Engineer: The target is a bacterial SDR family oxidoreductase: MSNNIEGKVVVITGASSGLGEAAARHLSSLRATVVLGARRVDRIQALANELIARGGPALAVSTDVTQFDQVQRLADAAVQTYGRIDVIINNAGLMPHSPLNRRKVDDWSRTIDVNIKGVLHGIGAVLPAMQKQKSGHIINVSSVAGHKVRAGGAVYAA
The starting minibinder is: GGITERDLEEFRRLAAKATGKPPEEVEVRRDGDHIAEVYHEEANVYFFYLKNGGLSAYFINAPGVQPDIFTAEEFLERAKEIVREELERRRQ

Computed backbone of the complex, before any changes:
């Protein structure tokens, strides 16, 4: 029986964390190709090597989600290596904030920007690929809801 | 393709329509070449505009609102609803 994810190329940000790592392992066990983005490249490279040893295609790319160009490079690496991006899981932008009772307005905005920025950068980086494909799913871990790119054009990517 | 000044002006006008504010009272904050932000303090609602490769999308972040991504027309309709509802809630 073919599952819905078999043969799909899945990009995961925050892939060295508990949720991101668990998703990578699970998706690889379902025969998806996983492209792992996180700041700690040693962690995601070790994970990628483990998955490859078990027969699952995997690629690790050092990625700081607060830097758009790094997320774009992650997306580009997926396309260059595997030809497409079927799913992106935006996990990295959910890191804990500074303690609330020590925040100033600027700190609050910056903290929220970091969590939202990772999600926005992931969405932005896959727009061109998913529009070209006329397909794709964007999953934001802070929400249980997924978002599908519309057929016939990515009028709203993600 | 990143955000242009024309894009910022268009985003500002949409945000003004969504909030009922004159455009000159809407402050748009740019964050790099691909993200712009408007904050509506009274309603505690953030609007975001994203652009990459000539493609644009809008995002709304507000307490208790499920994240979603919109076209400009969808954004305007949804943003008006959210702002109205948040202002009503906060006044009760």
């Amino acid at each position: 029986m073919s599952n819905n994810i078999e043969g799909k190329v899945v990009v995961i940000t925050g892939a060295s964390s508990g949720l991101g790592e668990a998703a990578a392992r699970h998706l690889s066990s379902l025969r998806a190709t996983v492209v792992l983005g996180a700041r700690r490249v040693d962690r995601i490279q070790a994970l990628a090597n483990e998955l490859i040893a078990r027969g699952g295609p995997a690629l690790a790319v050092s990625t700081d989600v607060t830097q758009f160009d790094q997320v774009q490079r992650l997306a580009d690496a997926a396309v260059q290596t595997y030809g497409r991006i079927d799913v992106i899981i935006n996990n990295a932008g959910l890191m804990p904030h500074s303690p609330l009772n020590r925040r100033k307005v600027d700190d609050w905005s910056r903290t929220i920007d970091v969590n939202i920025k990772g999600v926005l950068h992931g969405i932005g980086a896959v727009l061109p690929a998913m529009q070209k494909q006329k397909s794709g799913h964007i999953i934001n871990v802070s929400s249980v809801a997924g978002h599908k790119v519309r057929a016939g054009g990515a009028v709203y990517a993600a | 393709g990143g955000i242009t000044e024309r894009d910022l002006e268009e985003f500002r006008r949409l945000a003004a329509k969504a909030t009922g504010k004159p455009p000159e009272e809407v402050e748009v904050r740019r964050d790099g070449d691909h993200i712009a932000e408007v904050y509506h303090e009274e309603a505690n609602v953030y609007f975001f505009y994203l652009k990459n490769g000539g493609l644009s999308a809008y995002f709304i972040n507000a307490p208790g609102v499920q994240p979603d991504i919109f076209t400009a027309e969808e954004f305007l309709e949804r943003a008006k609803e959210i702002v109205r509802e948040e202002l009503e809630r906060r006044r009760q």

Analyst: All structures and binding effects discussed here are computed predictions, not measurements.

Engineer: Binder Asn52 rests against target Phe68, Gly124 and Pro128, and hydrogen-bonds to Gln72 and the Gly124 backbone. Does the N52L variant bind less well than the starting design?

Analyst: Yes, far less well by prediction, with no reliable pose. Leucine is similar in size but lacks the amide, so those hydrogen bonds probably matter. The start remains the incumbent, our best design so far.

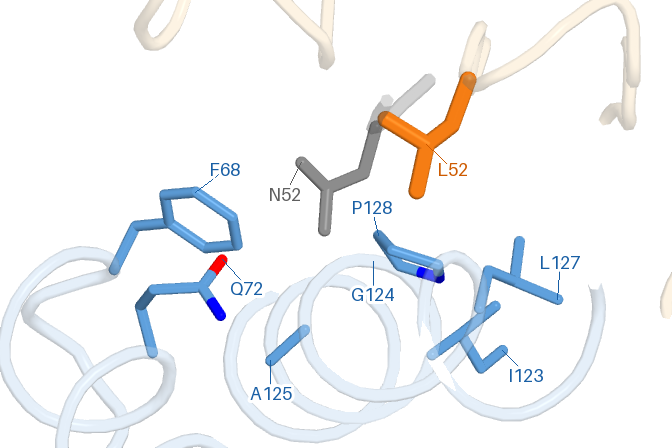
N52L, with the old side chain gray, the new one orange and target residues, including Phe68, Gln72 and Gly124, blue. Here and below, any dashes link polar atoms that lie close in one sampled model; the text follows the consensus of the predictions, so the two can differ.

Engineer: Binder Ile35 contacts target Leu120 and His121, while binder Thr71 has no steady partner. If the incumbent acquires I35G+T71D, which way would binding move?

Analyst: Sharply downward, the predictions say, and no convincing complex forms. Glycine removes a hydrophobic side chain and may loosen the second strand, but this round cannot separate the mutations.

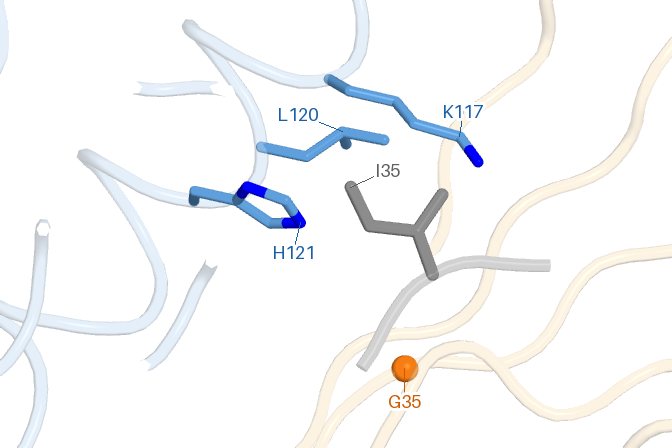
I35G beside target Lys117, Leu120 and His121.

Engineer: Binder His34, in a loop, leans on target Phe68. Does H34Y+T71D hurt binding?

Analyst: Yes, it hurts predicted binding. Tyr34 still meets Phe68 and Asp71 finds no partner, but the binder shifts and its Asn52 stops packing against target Gly124. Either mutation could be responsible.

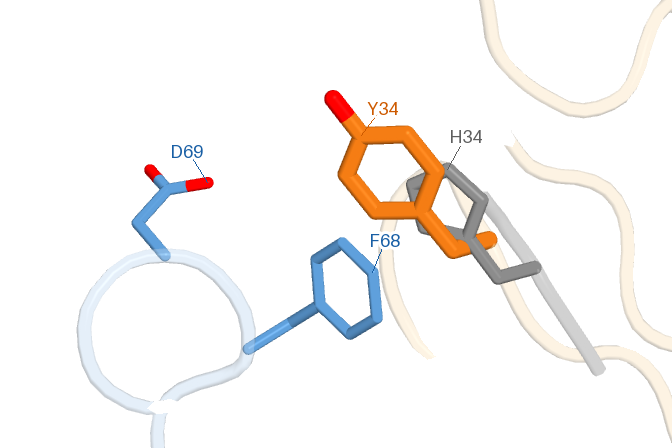
H34Y beside target Phe68 and Asp69.

Engineer: Binder Ile69, another loop residue, sits against target Ile123. Is the binder improved by I69L?

Analyst: It appears not; predicted binding worsens greatly, and the placement becomes uncertain. Both side chains are hydrophobic and equal in size, which suggests that isoleucine's branching near the backbone matters here.

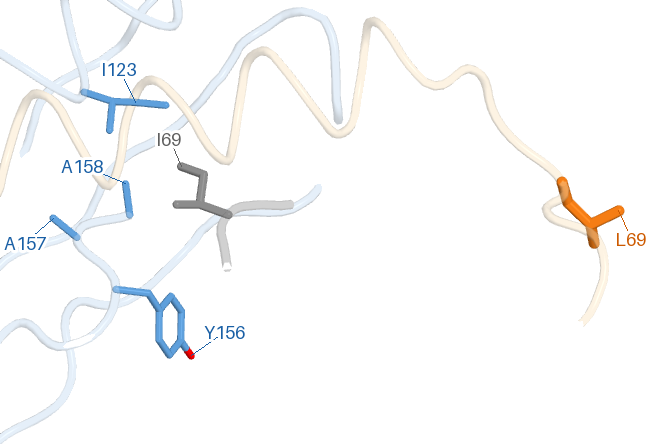
I69L, laid onto the earlier design's pose, near target Ile123 and Tyr156.

Engineer: Binder Asp31, on the first strand, forms a salt bridge with target Lys117. How does D31A+I69L stack up against the incumbent?

Analyst: Far behind it in modelled binding, again without a dependable pose. Alanine cannot form the bridge, but I69L alone already causes a large drop, so the cost of D31A is unclear.

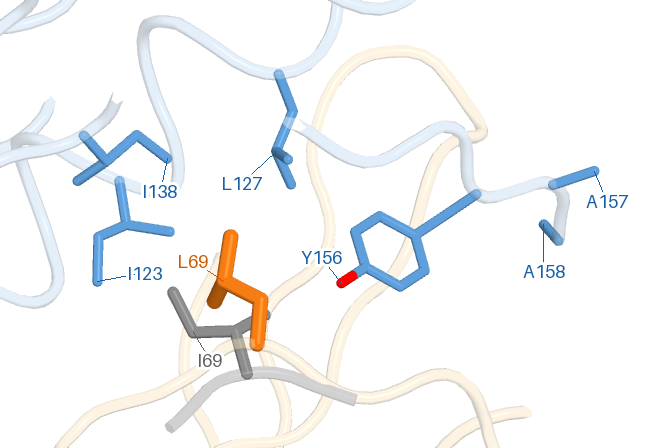
I69L among target Ile123, Leu127, Ile138 and Tyr156.

Engineer: Is the binder worse after D31G alone, which replaces that same partner of target Lys117?

Analyst: Yes, it is predicted to bind worse. Gly31 only grazes Lys117, and the pose moves. The lost charge pair is a likely cause, perhaps along with a more flexible strand.

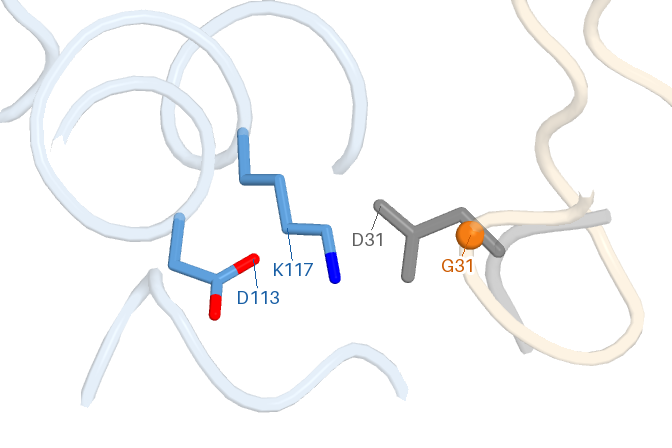
D31G near target Asp113 and Lys117.

Engineer: Binder loop residues Glu41 and Gly53 make no consistent target contact. Does E41P+G53R bind less well than the incumbent?

Analyst: No, it is predicted to bind better and becomes the incumbent. Arg53 lies against target Gln72 and Pro128 and forms a salt bridge with Asp76. The pose adjusts, taking binder Asn52 off Pro128. The new contacts may help, or Pro41, still without a partner, may stiffen its loop; the gain belongs to the pair.

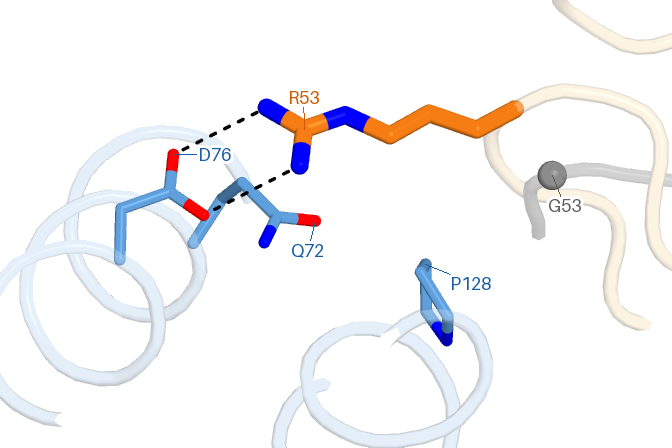
G53R with target Gln72, Asp76 and Pro128.

Engineer: Binder Gln66, in a loop, just brushes target Gly152. Where would Q66N take binding?

Analyst: Probably nowhere; the prediction stays flat, and the incumbent stands. Asn66 brushes target Arg150 instead, suggesting a peripheral position. A shift lets binder Glu37 form a salt bridge with target Arg110, without net benefit.

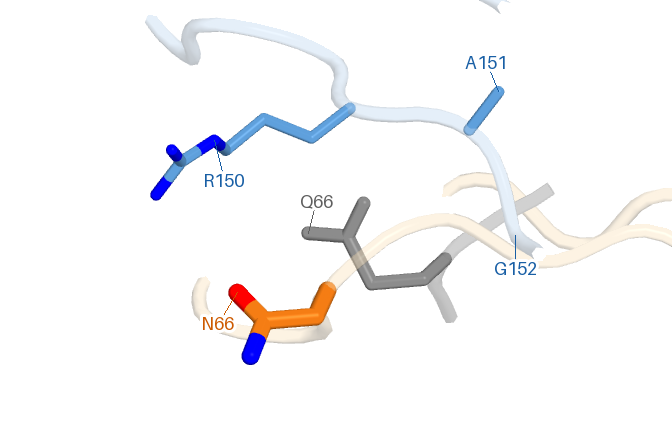
Q66N near target Arg150, Ala151 and Gly152.

Engineer: Binder Leu50, on the third strand, presses against target Leu120 and Ile123, while binder Tyr39, on the second, has no lasting contact. Does Y39I+L50Y hurt binding?

Analyst: Yes, predicted binding suffers badly, and no clear pose emerges. Tyr50 may be too bulky against the target helix, though losing Tyr39 could also disturb the binder's fold.

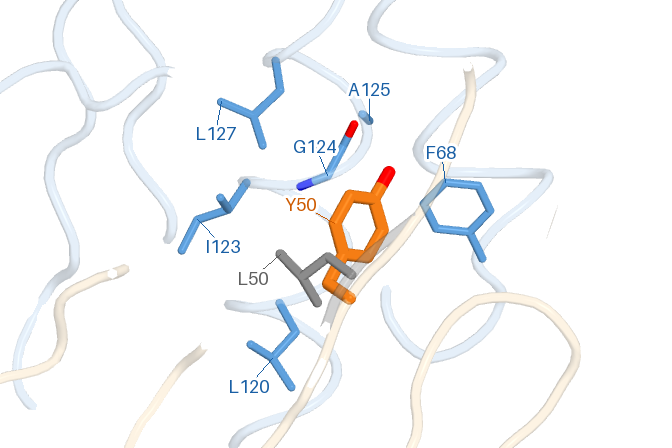
L50Y facing target Leu120, Ile123 and Gly124.

Engineer: Binder Leu55, on the fourth strand, currently touches target Pro128 and Gln131. Does L55Q improve the binder?

Analyst: It appears so; predicted binding rises, and L55Q is carried forward. Gln55 meets target Leu127 and Gln131, and the binder resettles with its Asn52 back against target Pro128. Glutamine may suit this partly polar spot because it can pack while offering a polar tip.

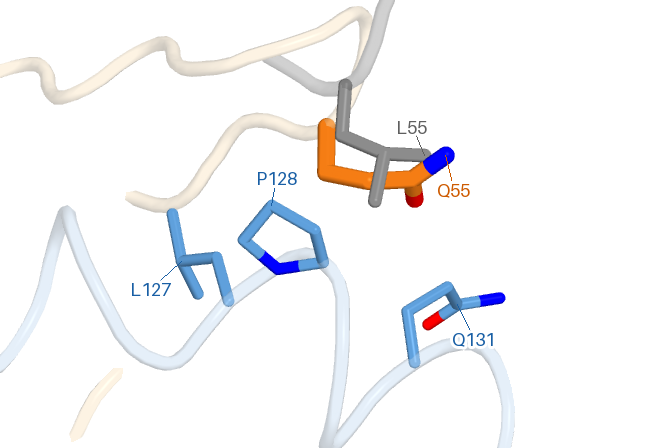
L55Q beside target Leu127, Pro128 and Gln131.

Engineer: Binder Phe48, on the third strand, covers target Ile116 and Leu120, and binder Arg53 engages target Gln72, Asp76 and Pro128. How does F48Y+R53D compare with the incumbent?

Analyst: Roughly level in the predictions, so it is not kept. Tyr48 retains the ring's contacts and adds target Ile112, while Asp53 keeps only Pro128. Either the salt bridge is dispensable or the mutations offset each other.

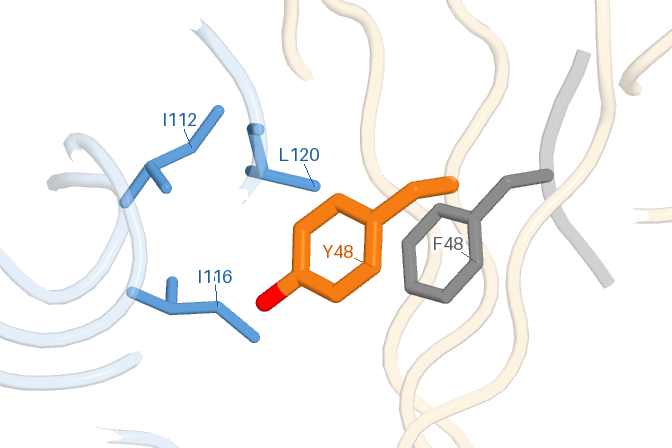
F48Y with target Ile112, Ile116 and Leu120.

Engineer: Binder His34 contacts target Phe68, and binder Asn61, on the fourth strand, skims target Ile116. Is the binder worse after H34T+N61L?

Analyst: Yes, computed binding is worse. The pose moves, but both replacements keep the same partners, so the contacts do not explain the loss.

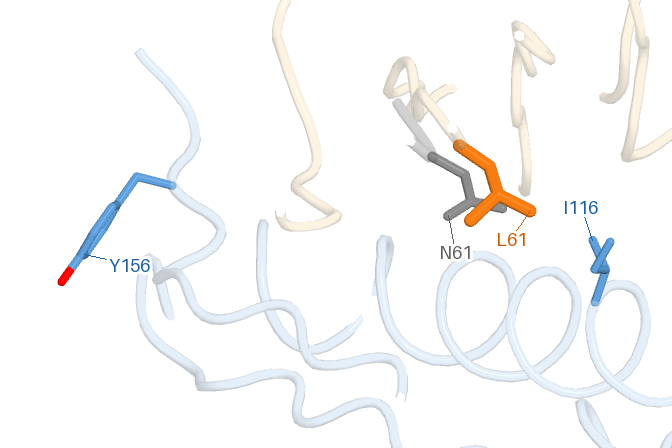
N61L near target Ile116 and Tyr156.

Engineer: Binder Pro67, in a loop, lightly touches target Asn140 and Ser143. Does P67K bind less well than the incumbent?

Analyst: No, about as well by prediction, and proline stays. Lys67 only grazes Asn140 in a shifted pose, apparently finding no use for its charge.

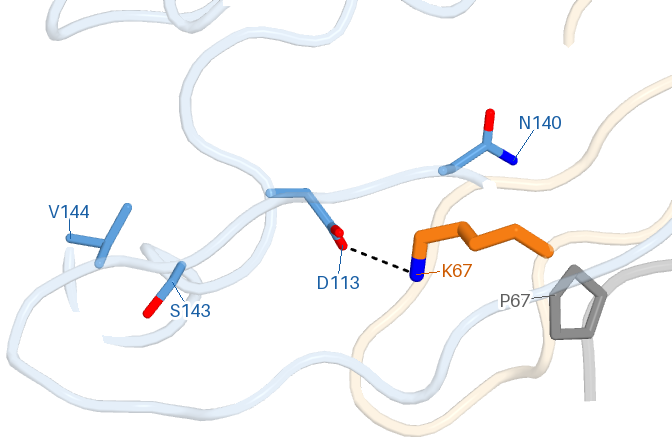
P67K near target Asp113, Asn140 and Ser143.

Engineer: Binder Leu50 meets target Leu120 and Ile123, while binder loop residue Asp68 has no regular partner. If the incumbent acquires L50V+D68V, which way would binding move?

Analyst: Upward, by prediction, making this the incumbent. Val50 keeps only Leu120, Val68 brushes target Gly153, and the backbone of binder Pro67 gains a hydrogen bond to target Asn140. Valine's preference for strands or a better-seated loop could explain it, but neither mutation is isolated.

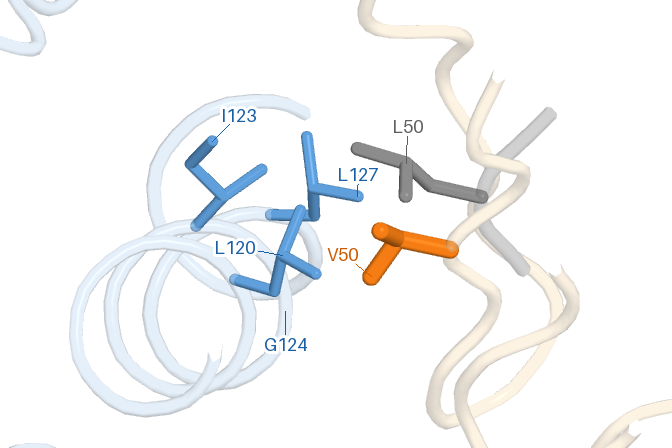
L50V facing target Leu120, Ile123, Gly124 and Leu127.

Engineer: Binder Val50 now rests on target Leu120. Does V50G hurt binding?

Analyst: Yes, modelled binding falls. Gly50 loses that contact and the binder shifts: its Pro67 leaves target Asn140 and its Ile69 leaves target Ile123. Binder Val68 reaches Ile123 and binder Phe70 reaches target Leu127 and Tyr156, without making up the loss. Position 50 probably needs some hydrophobic bulk to seat the sheet.

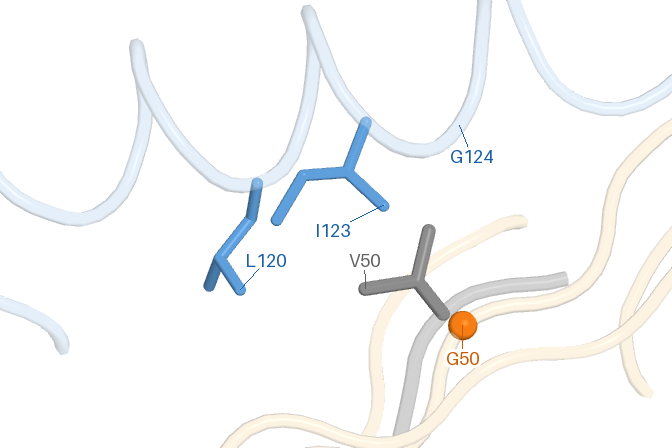
V50G opposite target Leu120, Ile123 and Gly124.

Engineer: Binder Phe59, on the fourth strand, also lies against target Leu120. Is the binder improved by F59M?

Analyst: It appears not; predicted binding is about the same, and Phe59 stays. Met59 touches target Ile116 and Leu120, so a flexible hydrophobic chain seems able to stand in for the ring.

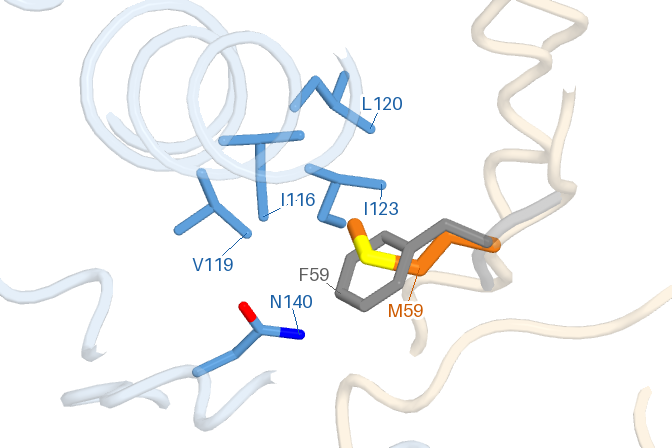
F59M among target Ile116, Val119, Leu120 and Ile123.

Engineer: Binder Arg29, on the first strand, has no steady contact, and binder Ser56, on the fourth, scarcely reaches target Leu127. How does R29D+S56Y stack up against the incumbent?

Analyst: Roughly level in computed binding, so neither is adopted. Asp29 forms a salt bridge with target Arg110, Tyr56 still only skims Leu127, and a shift brings binder Ile35 against target Ile112. The bridge may merely repay the cost of shedding water from its charges.

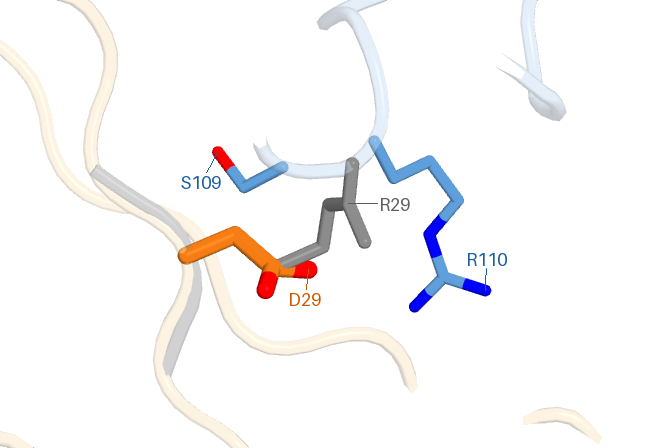
R29D, with the old binder laid onto the new pose, near target Ser109 and Arg110.

Engineer: Which design is best overall?

Analyst: The one carrying E41P+L50V+G53R+L55Q+D68V, predicted to bind far better than the start, with a confidently modelled interface: GGITERDLEEFRRLAAKATGKPPEEVEVRRDGDHIAEVYHPEANVYFFYVKNRGQSAYFINAPGVQPVIFTAEEFLERAKEIVREELERRRQ

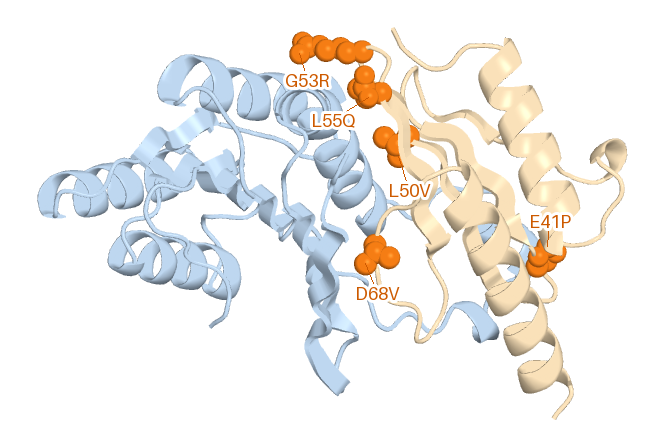
The final complex, with the target pale blue, the binder pale orange and side chains that differ from the start as orange spheres.

Engineer: What does this target want from a binder?

Analyst: The predictions favor a hydrophobic face against target Ile116, Leu120 and Ile123, supplied by binder Ile35, Phe48, Val50, Phe59 and Ile69. Position 69 prefers isoleucine, 50 suits a modest aliphatic side chain, and 59 accepts methionine. Around that core, they favor polar binder residues: Asn52 hydrogen-bonding to target Gln72 and Gly124, Asp31 pairing with target Lys117, and Gln55 beside target Gln131. Binder Pro41 with Arg53, and Val50 with Val68, are supported only as pairs.

They disfavor leucine at binder positions 52 and 69 and glycine at 31 and 50. Glycine at 35, tyrosine at 50 and replacements for His34 are suspect, though seen only alongside other mutations. An extra salt bridge does not guarantee better predicted binding.